# Nanobody variants against colanic acid biosynthesis acetyltransferase

The starting design is a 115-residue nanobody (VHH) that lies across strands and loops of the bacterial colanic acid biosynthesis acetyltransferase, using both its CDRs and its framework. All structures and binding effects here, however plausible, are computed rather than measured.

Target: MQIESPNAPLRHPRAELPSHRPGDPYFRALFWRLLGQWIFRFSFHNWYALRCIILRLCGARLHPSVKIRASARIDRPWNLTMGKLSAVGDKATLNCRSRINVGDFCTISQHSKVYTQADDPLDPDSRLYTAPVNILKDAWVAADVMIMPGVTIGEGVVVGARGMVDRNLPPWTICTGQPSEPRRERPMLRRPEDDNTPRWKGAL

Starting nanobody: QVQLQESGGGLVQPGGSLRLSCAASGSVSSIQMMGWYRQPPGKQREWVATIETDGPTYYADSVKGRFAISRDNAKNTVYLQMNDLKPEDTAVYYCNAMMSDGFSWGQGTQVTVSS

Here is the predicted structure of the unmutated complex.
Amino acid sequence: MQIESPNAPLRHPRAELPSHRPGDPYFRALFWRLLGQWIFRFSFHNWYALRCIILRLCGARLHPSVKIRASARIDRPWNLTMGKLSAVGDKATLNCRSRINVGDFCTISQHSKVYTQADDPLDPDSRLYTAPVNILKDAWVAADVMIMPGVTIGEGVVVGARGMVDRNLPPWTICTGQPSEPRRERPMLRRPEDDNTPRWKGAL
Amino acid sequence: QVQLQESGGGLVQPGGSLRLSCAASGSVSSIQMMGWYRQPPGKQREWVATIETDGPTYYADSVKGRFAISRDNAKNTVYLQMNDLKPEDTAVYYCNAMMSDGFSWGQGTQVTVSS
């Protein structure tokens, strides 16, 4: 068995894999670029259903209960999947060069940035890498968090404000810092059988 | 898809030691990290320790310095060495494997620390 040092260099998911960069649908991309994003951006603040409809017309796979603020930036809706009662706060950025998969009851709070493409800091040529991001059920991404390509944020994780996530985070932990690491256990949520109250309610 | 089998639990006196094992089978190449959780009597399951595929380890504050998680990649097996056990460590211990789209639990193994 090989055990790596606790101080191992920053790890990156395998970037530059073409299978992690779905091709852009020509007409949906054109519609989004010329018209759809502007309808989205200038919609009235509480028109969440309209924003979901526009995003779904552009290929996003969204549960109807998803709430995304008009000031959120989404570059490729066709690469976005979000489960029920999940939310995206003001001025959050979803860089969907590869897929971003968000589970049920997740919150991505204001000013947070989810990247699926970034420079490789260990590459002297600074080549770009592209990898999907998975945010699993009940995860809470606090304000002003940066999420790097290729990470999985485990079920029930809380990422503390101003964190930088460059590694997978284990379920039901509270993770803080730059880079964000598990610091404490998060009590598992006792979910009533039919709890439609979104976790984001106080953060949006 | 991923099946987890825990072993090694039992009855031990305070201050004693146990070593838990968790063998993974099935789609083991999809595993991104493994860890241990525990459910004390009357309480909810809580995180104990995690080991990443590439080796970094993390521990809950309540077990730091007493427990050590390790991995045998050839056997797809994760171990939890528990030293200086205390009565509050009494719980059912569960192995967890996390994948990009979810996770799997093992069946649990009982650890009882009692005089």
């Amino acid at each position: 068995m090989q055990i790596e040092s606790p101080n191992a260099p920053l790890r990156h998911p395998r970037a530059e894999l073409p299978s992690h960069r779905p091709g852009d649908p020509y007409f949906r991309a054109l519609f989004w670029r010329l018209l759809g994003q502007w309808i989205f951006r200038f919609s009235f603040h509480n028109w969440y259903a309209l924003r979901c409809i526009i995003l779904r017309l552009c290929g996003a796979r969204l549960h109807p209960s998803v709430k995304i603020r008009a000031s959120a930036r989404i570059d490729r809706p066709w690469n976005l999947t979000m489960g029920k009662l999940s939310a995206v706060g003001d001025k959050a950025t979803l860089n969907c060069r590869s897929r971003i998969n968000v589970g049920d009851f997740c919150t991505i709070s204001q000013h947070s940035k989810v990247y699926t493409q970034a420079d490789d800091p260990l590459d002297p040529d600074s080549r770009l890498y592209t990898a999907p991001v998975n945010i699993l059920k009940d995860a809470w991404v606090a304000a002003d968090v940066m999420i790097m390509p290729g990470v999985t944020i485990g079920e029930g994780v809380v990422v503390g404000a101003r964190g930088m996530v460059d590694r997978n985070l284990p379920p039901w932990t509270i993770c803080t810092g730059q880079p964000s690491e598990p610091r404490r256990e998060r009590p598992m949520l006792r979910r009533p059988e039919d709890d439609n109250t979104p976790r984001w309610k106080g953060a949006l | 898809q991923v099946q987890l089998q825990e072993s090694g639990g039992g009855l031990v006196q305070p201050g004693g030691s146990l070593r838990l094992s968790c063998a993974a089978s099935g789609s083991v190449s999809s595993i991104q990290m493994m860890g241990w959780y525990r459910q004390p009597p009357g309480k909810q399951r809580e995180w104990v320790a995690t080991i990443e595929t590439d080796g970094p380890t993390y521990y809950a504050d309540s077990v730091k310095g007493r427990f050590a998680i390790s991995r045998d990649n050839a056997k797809n097996t994760v171990y939890l060495q528990m030293n200086d056990l205390k009565p509050e460590d009494t719980a059912v211990y569960y192995c967890n494997a996390m994948m990009s789209d979810g996770f799997s639990w093992g069946q649990g193994t009982q650890v009882t620390v009692s005089s």

Numbering is sequential along each chain, not by an antibody scheme. Nanobody Met33, Tyr37, Thr50, Met98 and Phe103 gather around target Pro170 and Pro171. Nanobody Trp47 and Tyr58 cover target Pro182, while Gln44, Arg45 and Trp105 meet target Met188. Each round alters the baseline, the best design so far.

## Round 1: Tyr58→Asn and Phe103→Tyr

It would seem that these changes leave predicted affinity lower. In CDR2, Tyr58 hydrogen-bonds to target Arg167 and rests against Glu181 and Pro182; the shorter Asn reaches only Pro182. In CDR3, Tyr103 gains a hydrogen bond to target Glu155 but leaves Pro171. Nanobody Trp47 also loses target Arg184 and Glu185, so the losses may outweigh the gains.

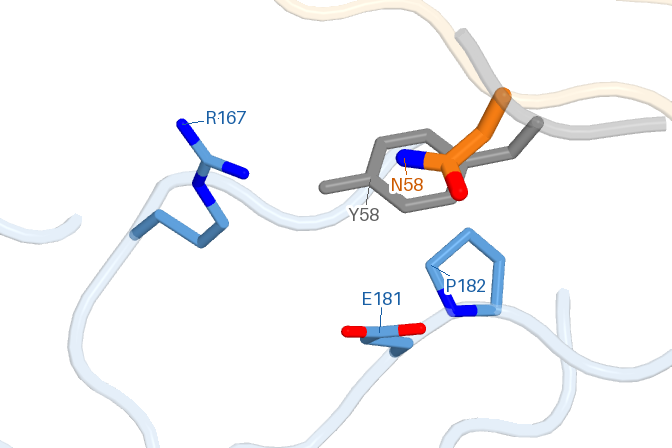
Tyr58→Asn near target Arg167, Glu181 and Pro182, with the old side chain gray, the new one orange and target residues blue. Dashes in these pictures mark polar contacts in a single prediction; the text goes by what most predictions agree on, which may be fewer bonds.

## Round 2: Glu52→Arg and Gly102→Ala

This variant's predicted affinity decreases sharply, and no reliable pose emerges. Baseline Glu52 (CDR2) grazes target Arg167 and Asn168, and Gly102 (CDR3) grazes target Leu136. Repulsion from Arg167 or crowding in CDR3 could be responsible.

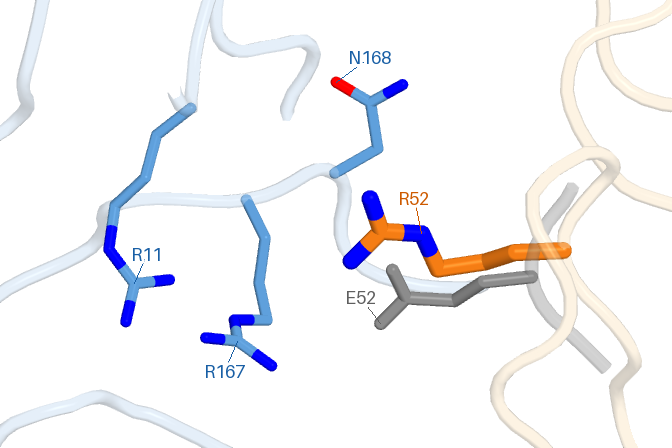
Glu52→Arg near target Arg11, Arg167 and Asn168.

## Round 3: Tyr58→Arg and Ser100→Glu

Set against the baseline, this variant's modelled affinity comes out behind. Arg58 forms a salt bridge with target Glu181 and a hydrogen bond to the Asn168 backbone, and Glu100 (CDR3) pairs with target Arg14. However, the pose shifts, the bond to target Arg167 disappears, and nanobody Trp47 again loses target Arg184 and Glu185.

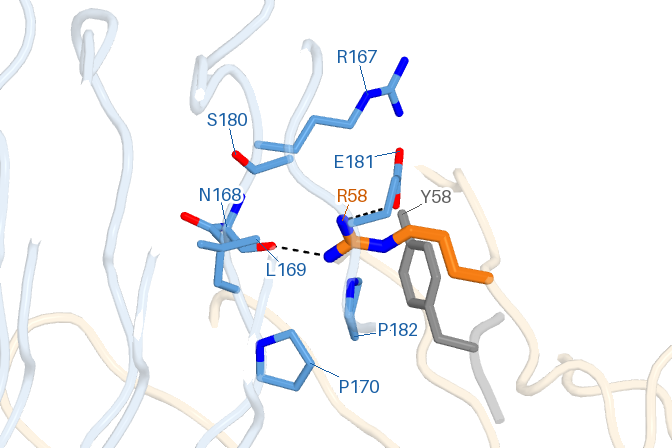
Tyr58→Arg near target Arg167, Asn168, Glu181 and Pro182.

## Round 4: Asn96→Glu and Ser100→Leu

With these CDR3 changes, the nanobody is predicted to bind far less readily and has no dependable pose. Baseline Asn96 only brushes target Pro171, and Ser100 skirts target Asn134, Leu136 and Thr152. Such light contacts do not identify the cause.

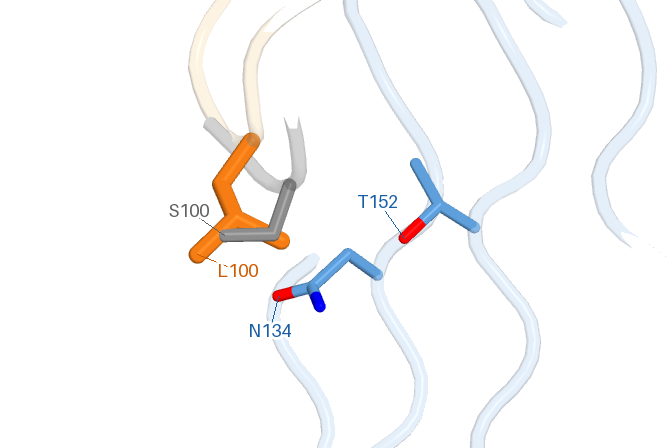
Ser100→Leu near target Asn134 and Thr152.

## Round 5: Met98→Leu

Engineered into the baseline, Met98→Leu tightens predicted binding. This CDR3 residue still sits against target Thr152 and Pro171, while nanobody Gln32 gains contact with target Asn168. Branched, less flexible leucine may fit the same space more snugly. Leu98 is carried forward.

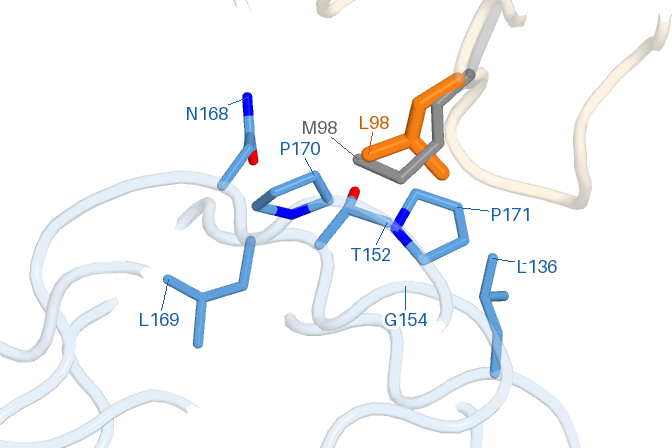
Met98→Leu near target Thr152, Gly154 and Pro171.

## Round 6: Leu98→Phe

Leu98→Phe appears to leave predicted affinity much lower. The ring keeps target Thr152 but loses Pro171, and the nanobody moves, its Gln32 switching hydrogen-bond partner from target Thr152 to Asn168. Phenylalanine is probably too bulky for a space that accepts leucine and methionine.

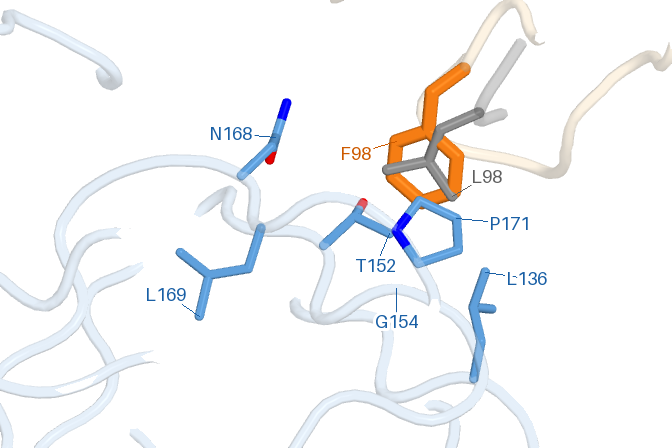
Leu98→Phe near target Thr152 and Pro171.

## Round 7: Asn96→Asp

The Asn96→Asp variant's computed affinity drops steeply, leaving no credible pose. Asparagine's faint contact with target Pro171 does not explain this. Since aspartate is nearly the same size, the neutral amide may matter, perhaps in supporting the base of CDR3.

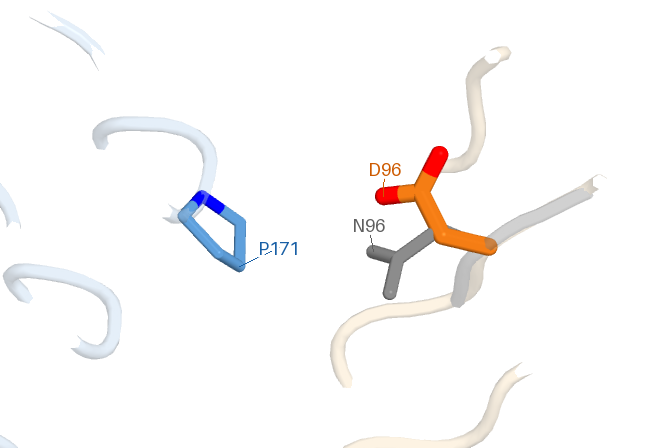
Asn96→Asp near target Pro171, with the variant laid onto the earlier design's pose.

## Round 8: Glu52→Asp and Pro56→Arg

The predicted affinity of this CDR2 variant comes out ahead. The pose adjusts, and the shorter Asp52 has no lasting target contact. Arg56 reaches the target where proline did not, lying against Arg167 despite their like charges, as flat guanidinium groups sometimes do. Neither change can be credited alone, and both join the baseline.

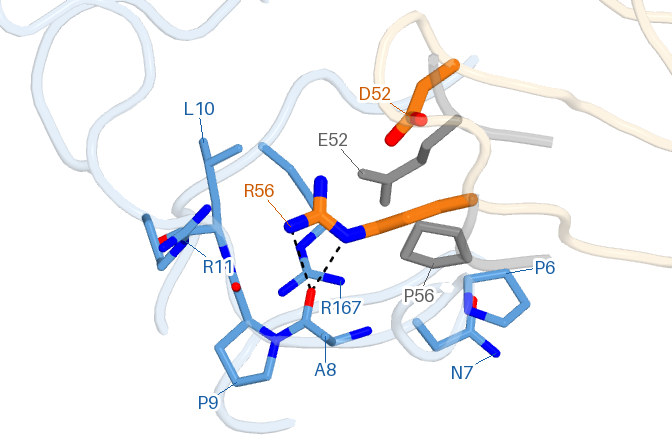
Pro56→Arg and Glu52→Asp near target Leu10, Arg11 and Arg167.

## Round 9: Asp54→Thr and Asn96→Gln

Carrying these changes, the nanobody is expected to bind much less readily, and its placement becomes uncertain. Baseline Asp54 (CDR2) only skims target Leu10. Gln96 keeps an amide but lengthens it, so size may also matter there, although Thr54 could contribute.

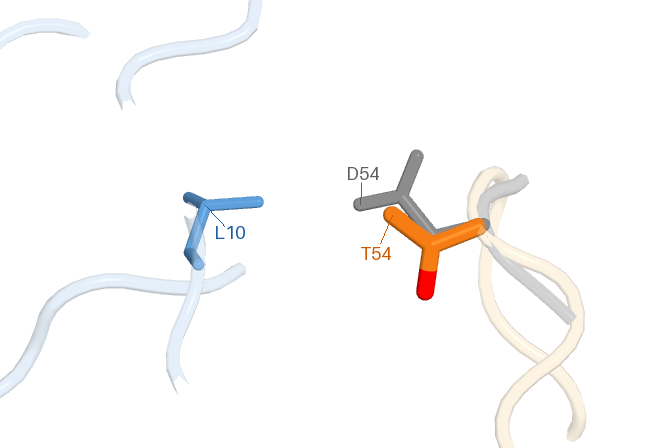
Asp54→Thr near target Leu10, with the variant laid onto the earlier design's pose.

## Round 10: Thr53→Asn

Introduced into CDR2, Thr53→Asn roughly preserves predicted binding. The pose shifts, but neither side chain steadily engages the target, which probably explains the tolerance. The baseline keeps Thr53.

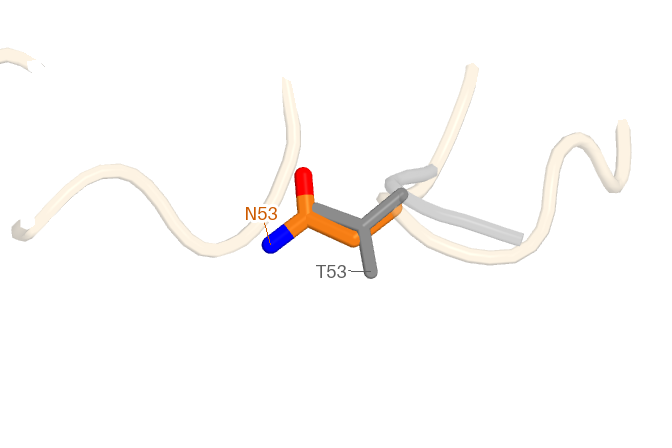
Thr53→Asn, with no target residue close enough to be drawn.

## Round 11: Gln32→Lys and Phe103→Asn

These changes would seem to leave predicted affinity higher. In a shifted pose, Lys32 (CDR1) gives up the hydrogen bond to target Thr152 but still lies against Thr152 and Asn168. Asn103 trades packing on target Glu155 and Pro171 for a hydrogen bond to Glu155, whose carboxylate plausibly suits a polar partner. Their contributions cannot be separated, and both are kept.

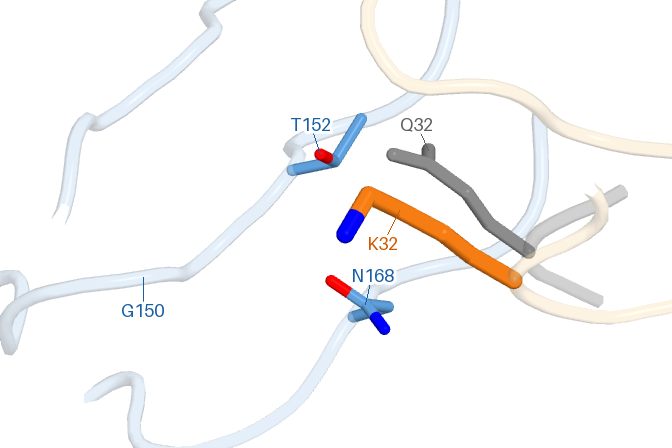
Gln32→Lys near target Gly150, Thr152 and Asn168.

## Round 12: Ser100→Gly

The Ser100→Gly variant's predicted affinity falls markedly. Only a glancing contact with target Thr152 disappears, too little to explain the effect. Glycine may make CDR3 too flexible.

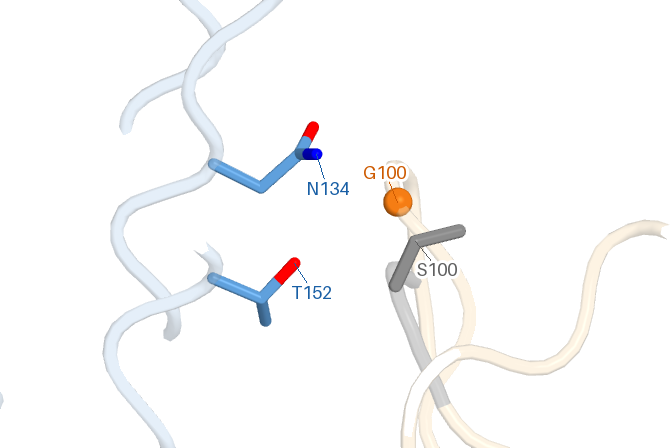
Ser100→Gly near target Asn134 and Thr152.

## Round 13: Tyr58→Arg and Gly102→Glu

Compared with the baseline, this variant trails in modelled affinity. Arg58 again pairs with target Glu181, but brings a like charge near Arg167, where tyrosine made a hydrogen bond. Glu102 merely brushes target Leu136. As with every replacement of Tyr58, nanobody Trp47 loses target Arg184 and Glu185, suggesting that the tyrosine helps seat it.

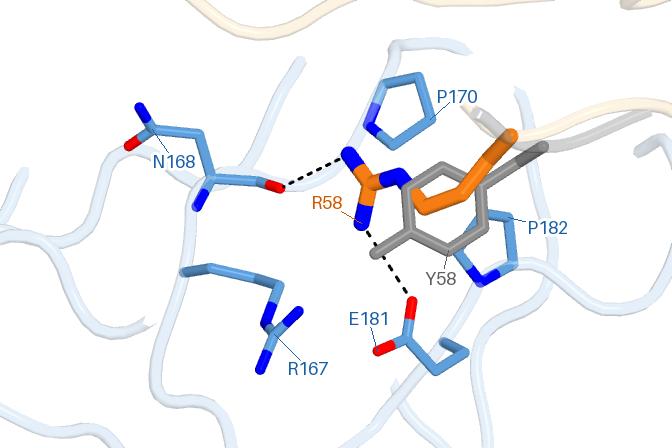
Tyr58→Arg near target Arg167, Asn168, Glu181 and Pro182.

## Round 14: Lys32→Thr and Asn96→Trp

With these changes, the nanobody is predicted to bind far less readily. Thr32 hydrogen-bonds to target Asn168 but leaves Thr152, while Trp96 presses against target Pro170 and Pro171. The pose moves, separating nanobody Leu98 from target Pro171 and breaking the bond from nanobody Asn103 to target Glu155. The large indole may displace its neighbours.

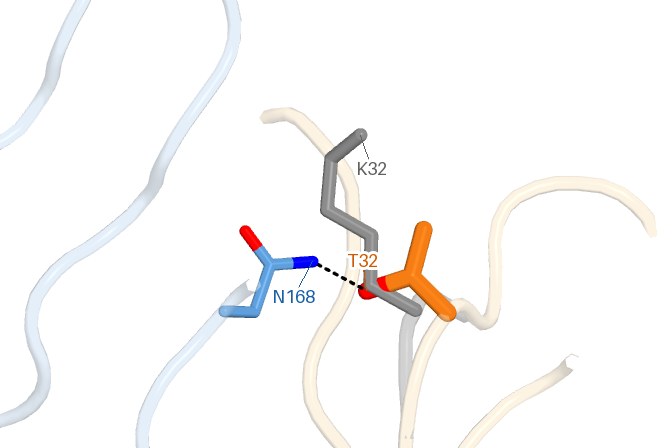
Lys32→Thr near target Asn168, with the old binder laid onto the new pose.

## Round 15: Ser100→Thr and Ser104→Lys

Built into CDR3, these changes maintain predicted binding. Thr100, another small hydroxyl residue, retains serine's light contacts with target Asn134, Leu136 and Thr152. Position 104 has no steady partner before or after. Neither change is adopted.

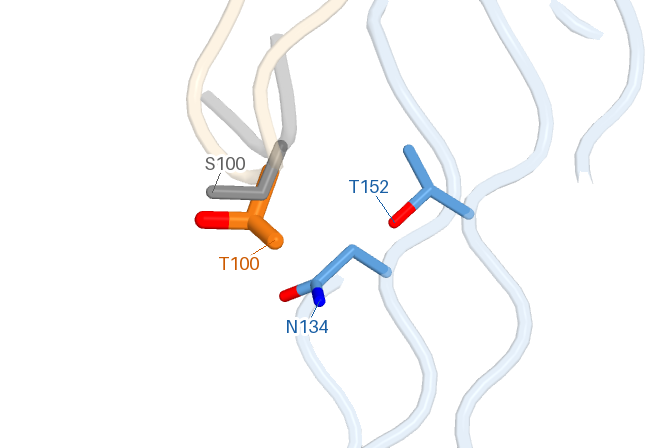
Ser100→Thr near target Asn134 and Thr152.

## Round 16: Ser104→Val

Ser104→Val seems to leave predicted affinity about where it was. Valine, like serine, makes no sustained target contact, so its hydrophobicity apparently adds nothing. Ser104 stays.

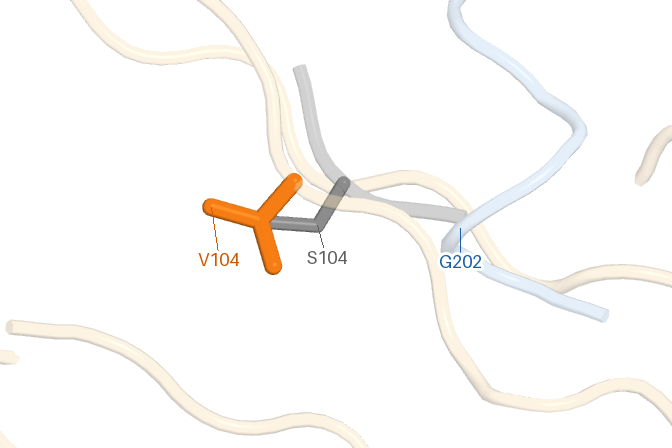
Ser104→Val near target Gly202.

## Round 17: Arg56→Pro and Asn103→Ser

This variant's computed affinity is essentially maintained. Ser103 keeps the hydrogen bond to target Glu155, while Pro56 gives up target Arg167 and nanobody Trp105 loses target Met188. The Arg56 contact therefore looks dispensable in this combination. The baseline stands.

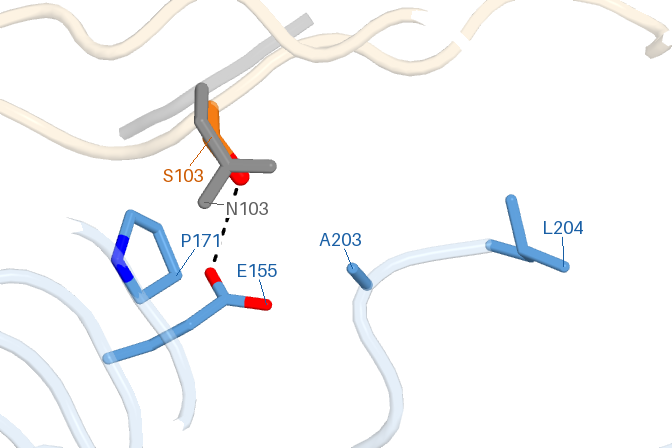
Asn103→Ser near target Glu155 and Pro171.

## The final design

The best design is that of round 11, combining Gln32→Lys, Glu52→Asp, Pro56→Arg, Met98→Leu and Phe103→Asn. It is predicted to bind far better than the start, with a confidently modelled interface.

Final nanobody: QVQLQESGGGLVQPGGSLRLSCAASGSVSSIKMMGWYRQPPGKQREWVATIDTDGRTYYADSVKGRFAISRDNAKNTVYLQMNDLKPEDTAVYYCNALMSDGNSWGQGTQVTVSS

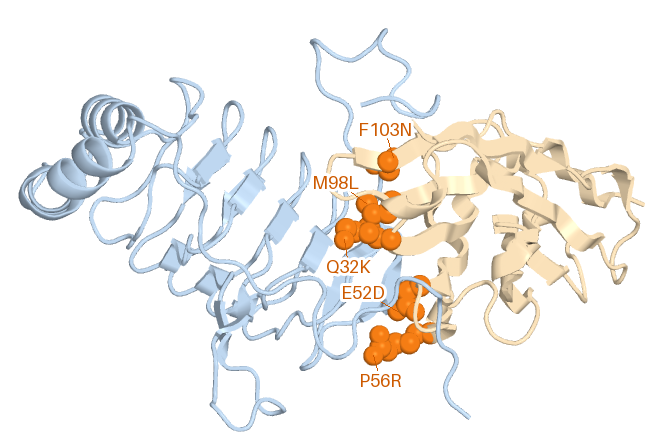
The final complex, with the target pale blue, the nanobody pale orange and side chains that differ from the start as orange spheres.

## What the target wants from a binder

The predictions favor a medium-sized aliphatic residue at nanobody position 98, ideally leucine, against target Thr152, Gly154 and Pro171. They favor Tyr58 spanning target Arg167, Glu181 and Pro182, with Trp47 seated alongside. Nanobody Met33, Tyr37 and Thr50 complete the cover over the target's Pro170 and Pro171, and Gln44, Arg45 and Trp105 meet its Met188, though these and Trp47 were never varied.

On evidence from paired changes, a small hydrogen-bond donor suits position 103, facing target Glu155, and lysine suits position 32, against target Thr152 and Asn168. Position 100 accepts serine or threonine, while 53 and 104 appear tolerant.

The predictions argue against Phe98, Gly100 and replacing Asn96, although only aspartate was tested alone there. They also give no support to trading Tyr58 for a salt bridge: new contacts count for little when established ones are lost.